Client: My target is a gene transfer agent protein from Alphaproteobacteria, and my design is a 74-residue minibinder.

Target: MAEVYADWAGRERLFRLDFGRVMEIEEACGKEAIGAIYLRLSSGKFFANEVYQIIRIALIGGGENKVEAKHLMERHFDRTTYMENAALAGDILIALMTGIEEDPTRETGEPEPIRFSEVSQICRVFHMSPEELRRLTYADFVNLVKGLNASGTRRAEPPTEAEFEEILAKYEPEALK

Starting design: SEAIFQEVKSDILRARELARDNKALVRFFDKLLREAEKIREESQRTGEDAMMELIRVKARVMRYGSYFGWNPNN

Co-folded model of the target and the binder:
Amino acid sequence: MAEVYADWAGRERLFRLDFGRVMEIEEACGKEAIGAIYLRLSSGKFFANEVYQIIRIALIGGGENKVEAKHLMERHFDRTTYMENAALAGDILIALMTGIEEDPTRETGEPEPIRFSEVSQICRVFHMSPEELRRLTYADFVNLVKGLNASGTRRAEPPTEAEFEEILAKYEPEALK
Amino acid sequence: SEAIFQEVKSDILRARELARDNKALVRFFDKLLREAEKIREESQRTGEDAMMELIRVKARVMRYGSYFGWNPNN
């Protein structure tokens, strides 16, 4: 789970994001992909609204009341330097991306916003309620989507035994023991 | 947790059947089944929910079963 403890607005606070909160961030940022936001922050390109929404929503995810989180943002966001806020948002997003698995299908394309079709398919295939889905880590969600995308892709020719042993050696070494 | 385990077991066995002519995949799915059984046993011993661990096993079944046409709808 993405959790960061940091001094902000006068005391140590918990900043926490489950999958449901990531959906809220994307919506609050004009349906921008969380992965794209992460890449921009990693490259030092900071949009104030993205930093604002990450901090606000992560405060709520960490247990802060929605009304109090709004009051904290109104009173303290502009009184904290932009670079300090951006660093906090960056730390939260680093924690968010932890645990995303490597995939034998290898390179991913550009980050995409979370799609309702993906959410719906995950709920159906894995028999999750919407509440259970919201409580996933973001990494869990991404890894489940990778499984769905693999099942939707047909190979023209299955690998031979030797070819598959090479795939397992690279991506599933523990399964070969 | 038992309902999820039985579903994941069924998914593994179906994938194993689709891949029956590839001995490396058959061994892999047999290993996945043992992993799922171990997850259930640890959950029973500790009292902790095994849902996410079993779902991660299902995701691996889907990933590797796809080489032989496995998907959640068949």

How does the design sit?

Consultant: Mainly on its third helix. Binder I55 and M62 meet a hydrophobic target patch around F126, while R56, R60 and R63 pair with acidic target residues. Binder L25 and F28 in helix 2, with Y64 and Y67, cover another patch around target F164 and L168. Every residue we discuss above 74 is the target's. The structures and binding changes alike come from a computational model, not from measurement.

Client: What does M62Y/P72M do?

Consultant: It scores about level with the start, which remains the parent, the design we build on. In helix 3, Y62 keeps methionine's contacts with target V125, G147 and L148 but loses F126. Loop residue 72 leaves V125 and only grazes Q121, L148 and S151.

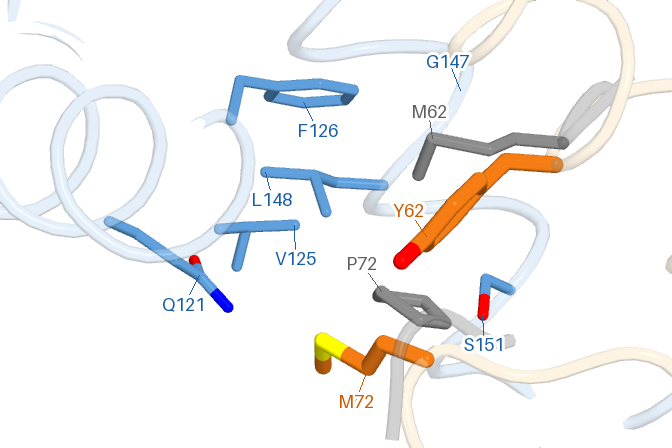
M62Y/P72M near target V125, F126 and L148, with old side chains gray, new ones orange and target residues blue. Dashes in these pictures mark polar contacts in a single prediction; only those that persist from model to model count as bonds in the text.

Client: And N22L/A24G?

Consultant: That variant is predicted to bind more weakly. In the parent, loop residue N22 hydrogen-bonds to the backbone of target P159, and A24 rests on E165. Leucine's side chain cannot make that bond, and glycine may loosen helix 2, but the variant cannot be placed reliably, so these are guesses.

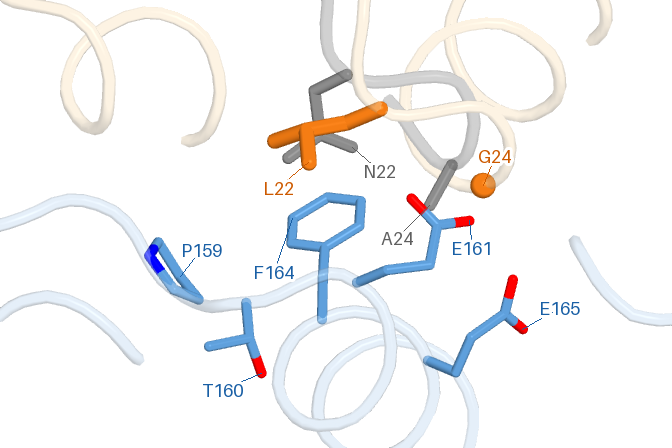
N22L/A24G beside target P159, E161 and E165.

Client: What about M51K?

Consultant: It is expected to be a stronger binder and becomes the parent. This helix 3 methionine lies against target M128 and E132, whereas lysine forms a salt bridge with E132 and a hydrogen bond to the H127 backbone. A positive tip probably suits this polar edge of the patch better.

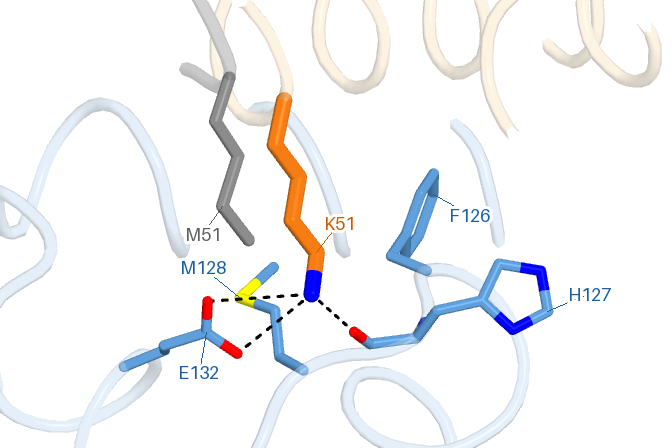
M51K with target H127, M128 and E132.

Client: How does S66M/F68Y fare?

Consultant: It scores below the parent. Late in helix 3, S66 sits against target A150, while methionine just brushes G147. Y68 keeps phenylalanine's contact with P158 but loses F164. Either loss of packing could be responsible.

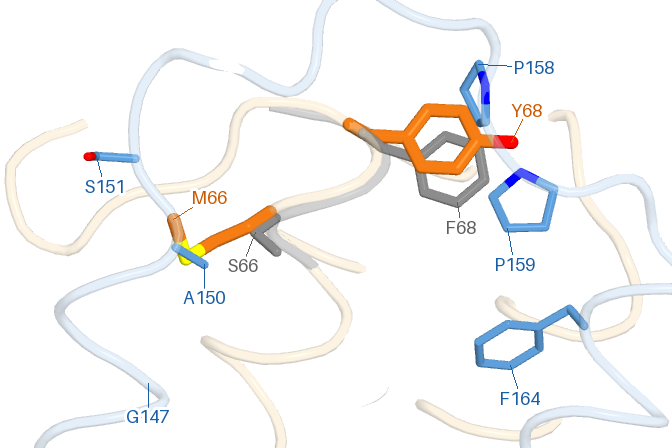
S66M/F68Y near target G147, A150, P158 and F164.

Client: What happens with K58Y/Y67E?

Consultant: It is predicted to bind far more weakly. Position 58 touches target F126 either way. At 67, a ring lying on R155, P159 and F164 gives way to a negative charge near target D103, and the binder shifts. Lost packing and repulsion are plausible causes, though K58Y may contribute.

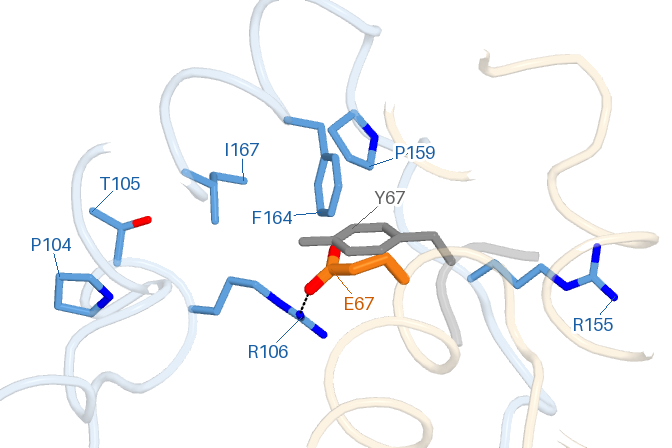
Y67E among target R155, P159 and F164.

Client: And R63Y?

Consultant: Predicted binding is essentially unchanged, so R63 stays. In this parent, the helix 3 arginine forms salt bridges with target E101 and D103. Tyrosine instead hydrogen-bonds to D103 and adds packing against P104 and A150, perhaps an even trade.

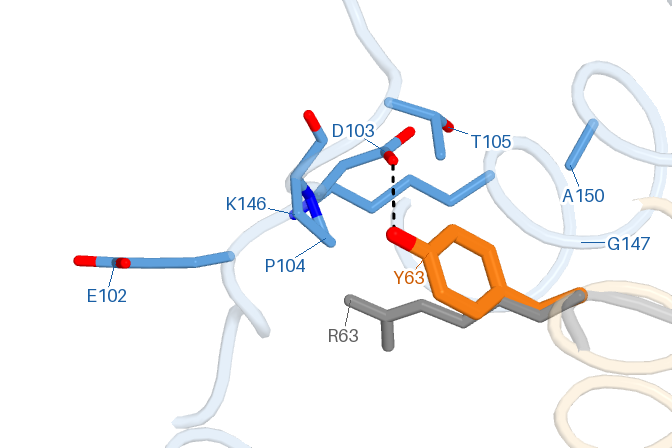
R63Y beside target D103, P104 and A150.

Client: What of K31H/W70F?

Consultant: This pair scores above the parent and is carried forward. In helix 2, K31 touches target A175 and bonds to the K177 backbone; histidine lies against E174 and A175. Loop residue 70 only skims S151 with either ring. The visible change is at 31, but neither edit can take the credit alone.

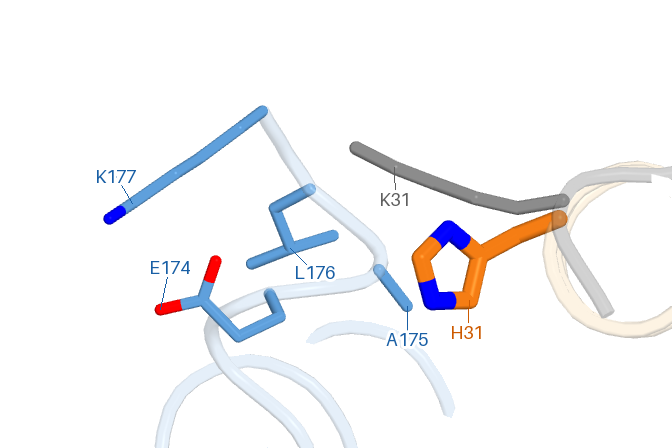
K31H with target E174, A175 and K177.

Client: How about Y67P?

Consultant: It is expected to be a weaker binder. Proline retains tyrosine's contacts with target T105 and P158 but loses P159, and neighboring binder S66 comes off A150. Lacking both an aromatic ring and a backbone NH, proline may cover less surface and distort the end of helix 3.

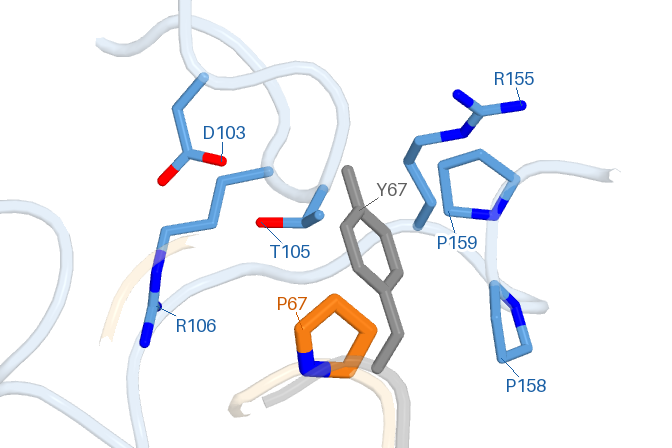
Y67P near target T105, P158 and P159.

Client: What does K51F/M52H do?

Consultant: It scores far below the parent. F51 touches target M128 and E132 without lysine's salt bridge or hydrogen bond. H52 gives up methionine's contacts with M128 and D140, keeps L136, and reaches R135 and the E132 backbone. Binder A59 also loses F126 and L144. Removing the charge at 51 probably hurts, and disturbed packing may add to it.

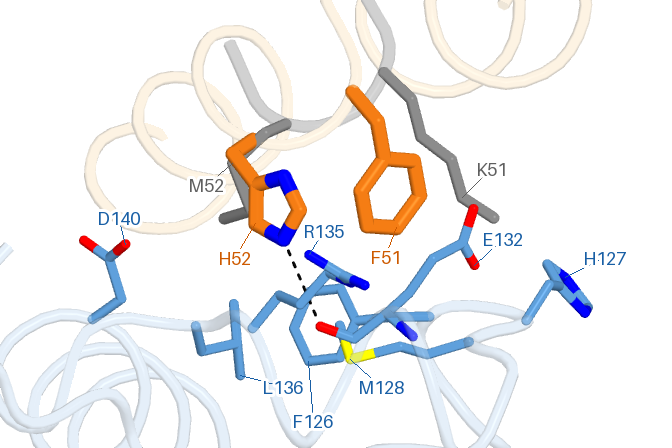
K51F/M52H among target M128, E132, L136 and D140.

Client: And N22V/F68P?

Consultant: This variant is predicted to bind much more weakly. The parent's N22 touches target E161, and its F68 touches P158. The variant has no dependable modelled position, so its contacts cannot explain the drop. Proline might disrupt helix 3, or branched valine might suit the loop poorly.

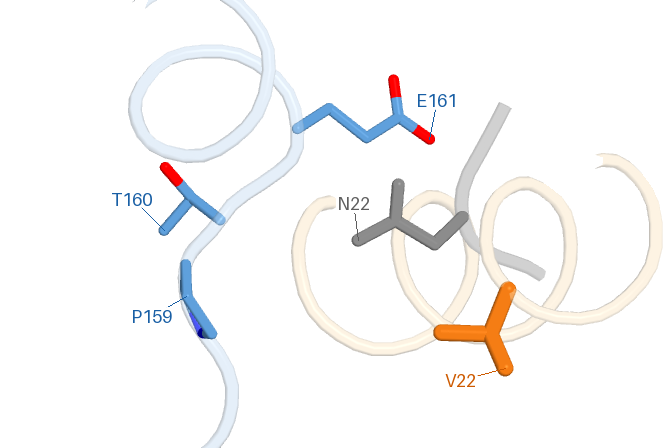
N22V near target P159, T160 and E161, with the variant overlaid on the parent's pose.

Client: What about F70H?

Consultant: It scores on a par with the parent, and F70 stays. Both rings make only glancing contact with target S151, which suggests that the interface depends little on which ring this loop carries.

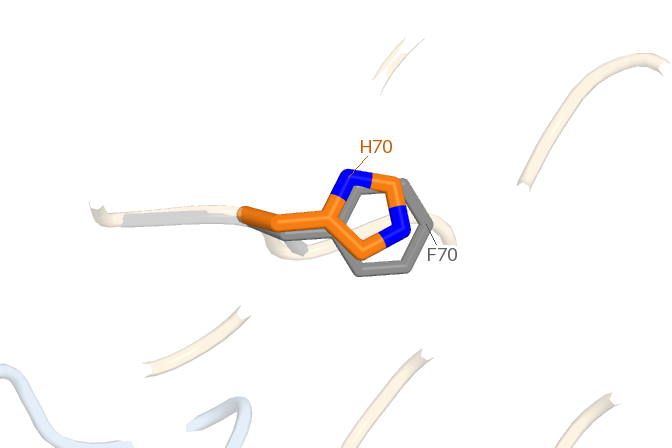
F70H, with no target residue close enough to be drawn.

Client: How does L25A fare?

Consultant: It is predicted to bind far more tightly and becomes the parent. Alanine in helix 2 still touches target F164, as leucine does. The gains appear in helix 3: binder Y64 and Y67 now reach I167, and F68 reaches P159. The smaller side chain may leave room for those rings to settle against the target.

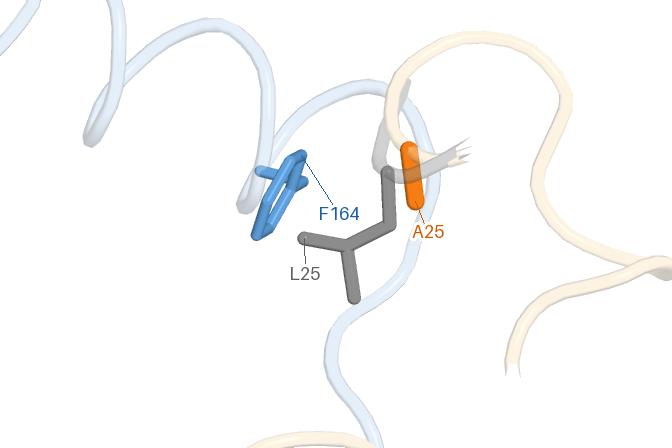
L25A against target F164.

Client: And K51R?

Consultant: Expected binding holds steady, so K51 remains. Arginine makes the same salt bridge with target E132 and hydrogen bond to the H127 backbone. That supports the idea that a long, positive side chain is what counts here.

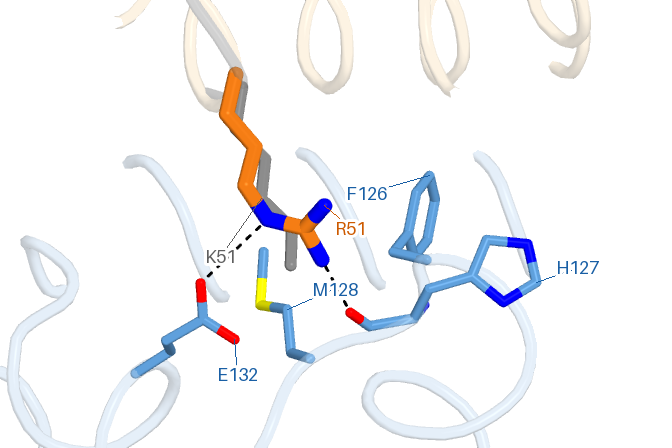
K51R with target H127 and E132.

Client: What happens with H31Y?

Consultant: It scores about the same as the parent, which keeps H31. Histidine here touches target A175, and tyrosine touches E174 as well. Either ring seems adequate, and the added contact brings no evident benefit.

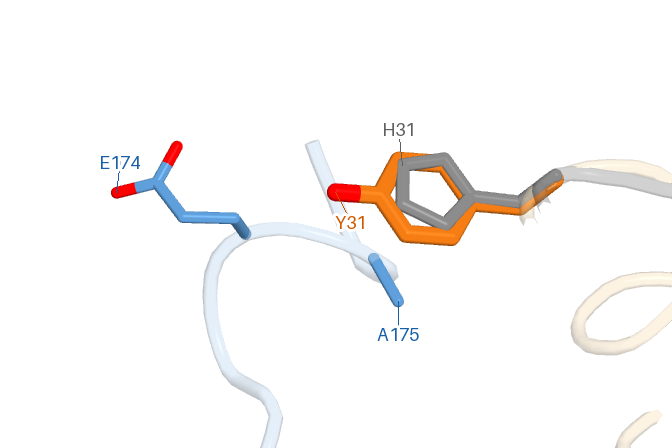
H31Y beside target E174 and A175.

Client: What of A59I/R63K?

Consultant: It is expected to be a much weaker binder. In helix 3, A59 fits against target F126 and L144, while isoleucine keeps only L144. K63 touches E101 and N143 but lacks arginine's salt bridge to E101, and binder M52 loses L136 and D140. Since R63Y gives up that bridge without a predicted cost, I suspect crowding at 59, though no variant isolates it.

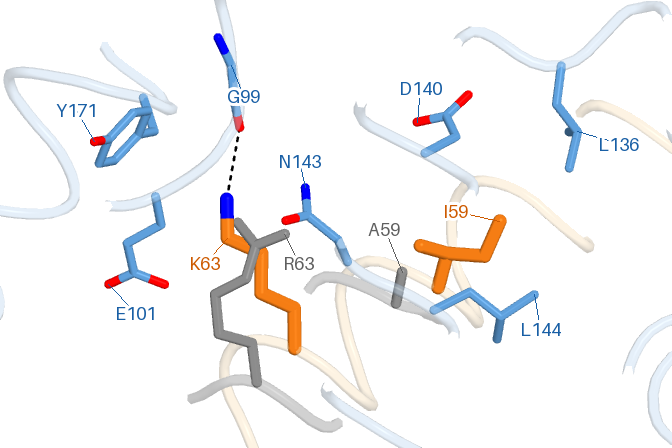
A59I/R63K near target E101, N143 and L144.

Client: And K58A/M62V?

Consultant: It scores far below the parent. Both shortened side chains lose target V125, although they keep F126 and V62 adds L144. Binder E7, in helix 1, also loses its hydrogen bond to H127. Reaching V125 may matter, and valine is a poorer helix former than methionine, but the two edits cannot be separated.

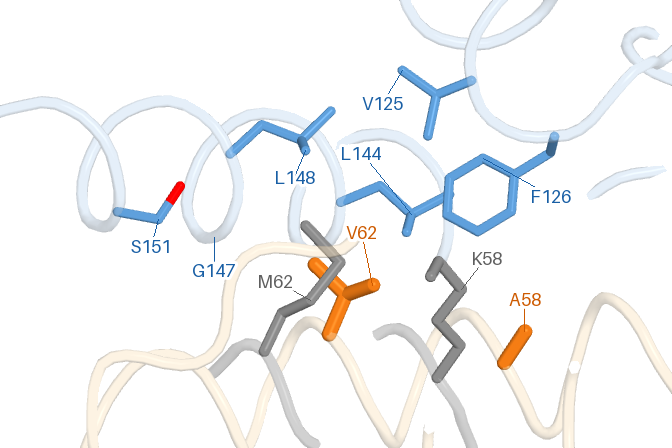
K58A/M62V among target V125, F126, L144 and L148.

Client: Which design comes out best overall?

Consultant: The one carrying L25A/K31H/M51K/W70F. It is predicted to bind far more tightly than the start, with a confidently modelled interface.

Final design: SEAIFQEVKSDILRARELARDNKAAVRFFDHLLREAEKIREESQRTGEDAKMELIRVKARVMRYGSYFGFNPNN

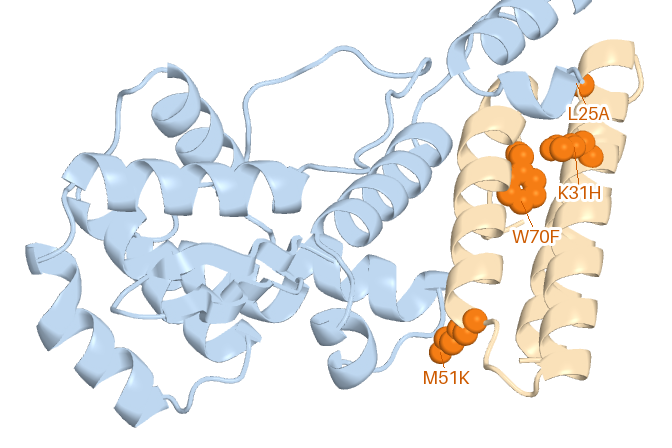
The final complex, with the target pale blue, the binder pale orange and the side chains of L25A/K31H/M51K/W70F as orange spheres.

Client: So what does this target want from a binder?

Consultant: The predictions favor close packing on two hydrophobic patches, with positive charges along their acidic edges. Binder I55, K58, A59 and M62 cover the patch around target F126, apparently best with a small residue at 59 and long ones at 58 and 62. Beside it, position 51 does best with lysine or arginine reaching target E132. Binder R27, R56 and R60 also form salt bridges, though no variant tests them.

Around target P159, F164 and I167, the favored arrangement is a small alanine at 25 among the rings of binder F28, Y64, Y67 and F68. There is more latitude at 31, 63 and 70, where the aromatic alternatives score about level with their parents.

The predictions argue against proline at 67. From paired edits, and so less certainly, they also discourage an acid at 67, proline at 68, methionine at 66 with tyrosine at 68, losing the charge at 51, enlarging 59, shortening 58 and 62 together, and a hydrophobic replacement for N22.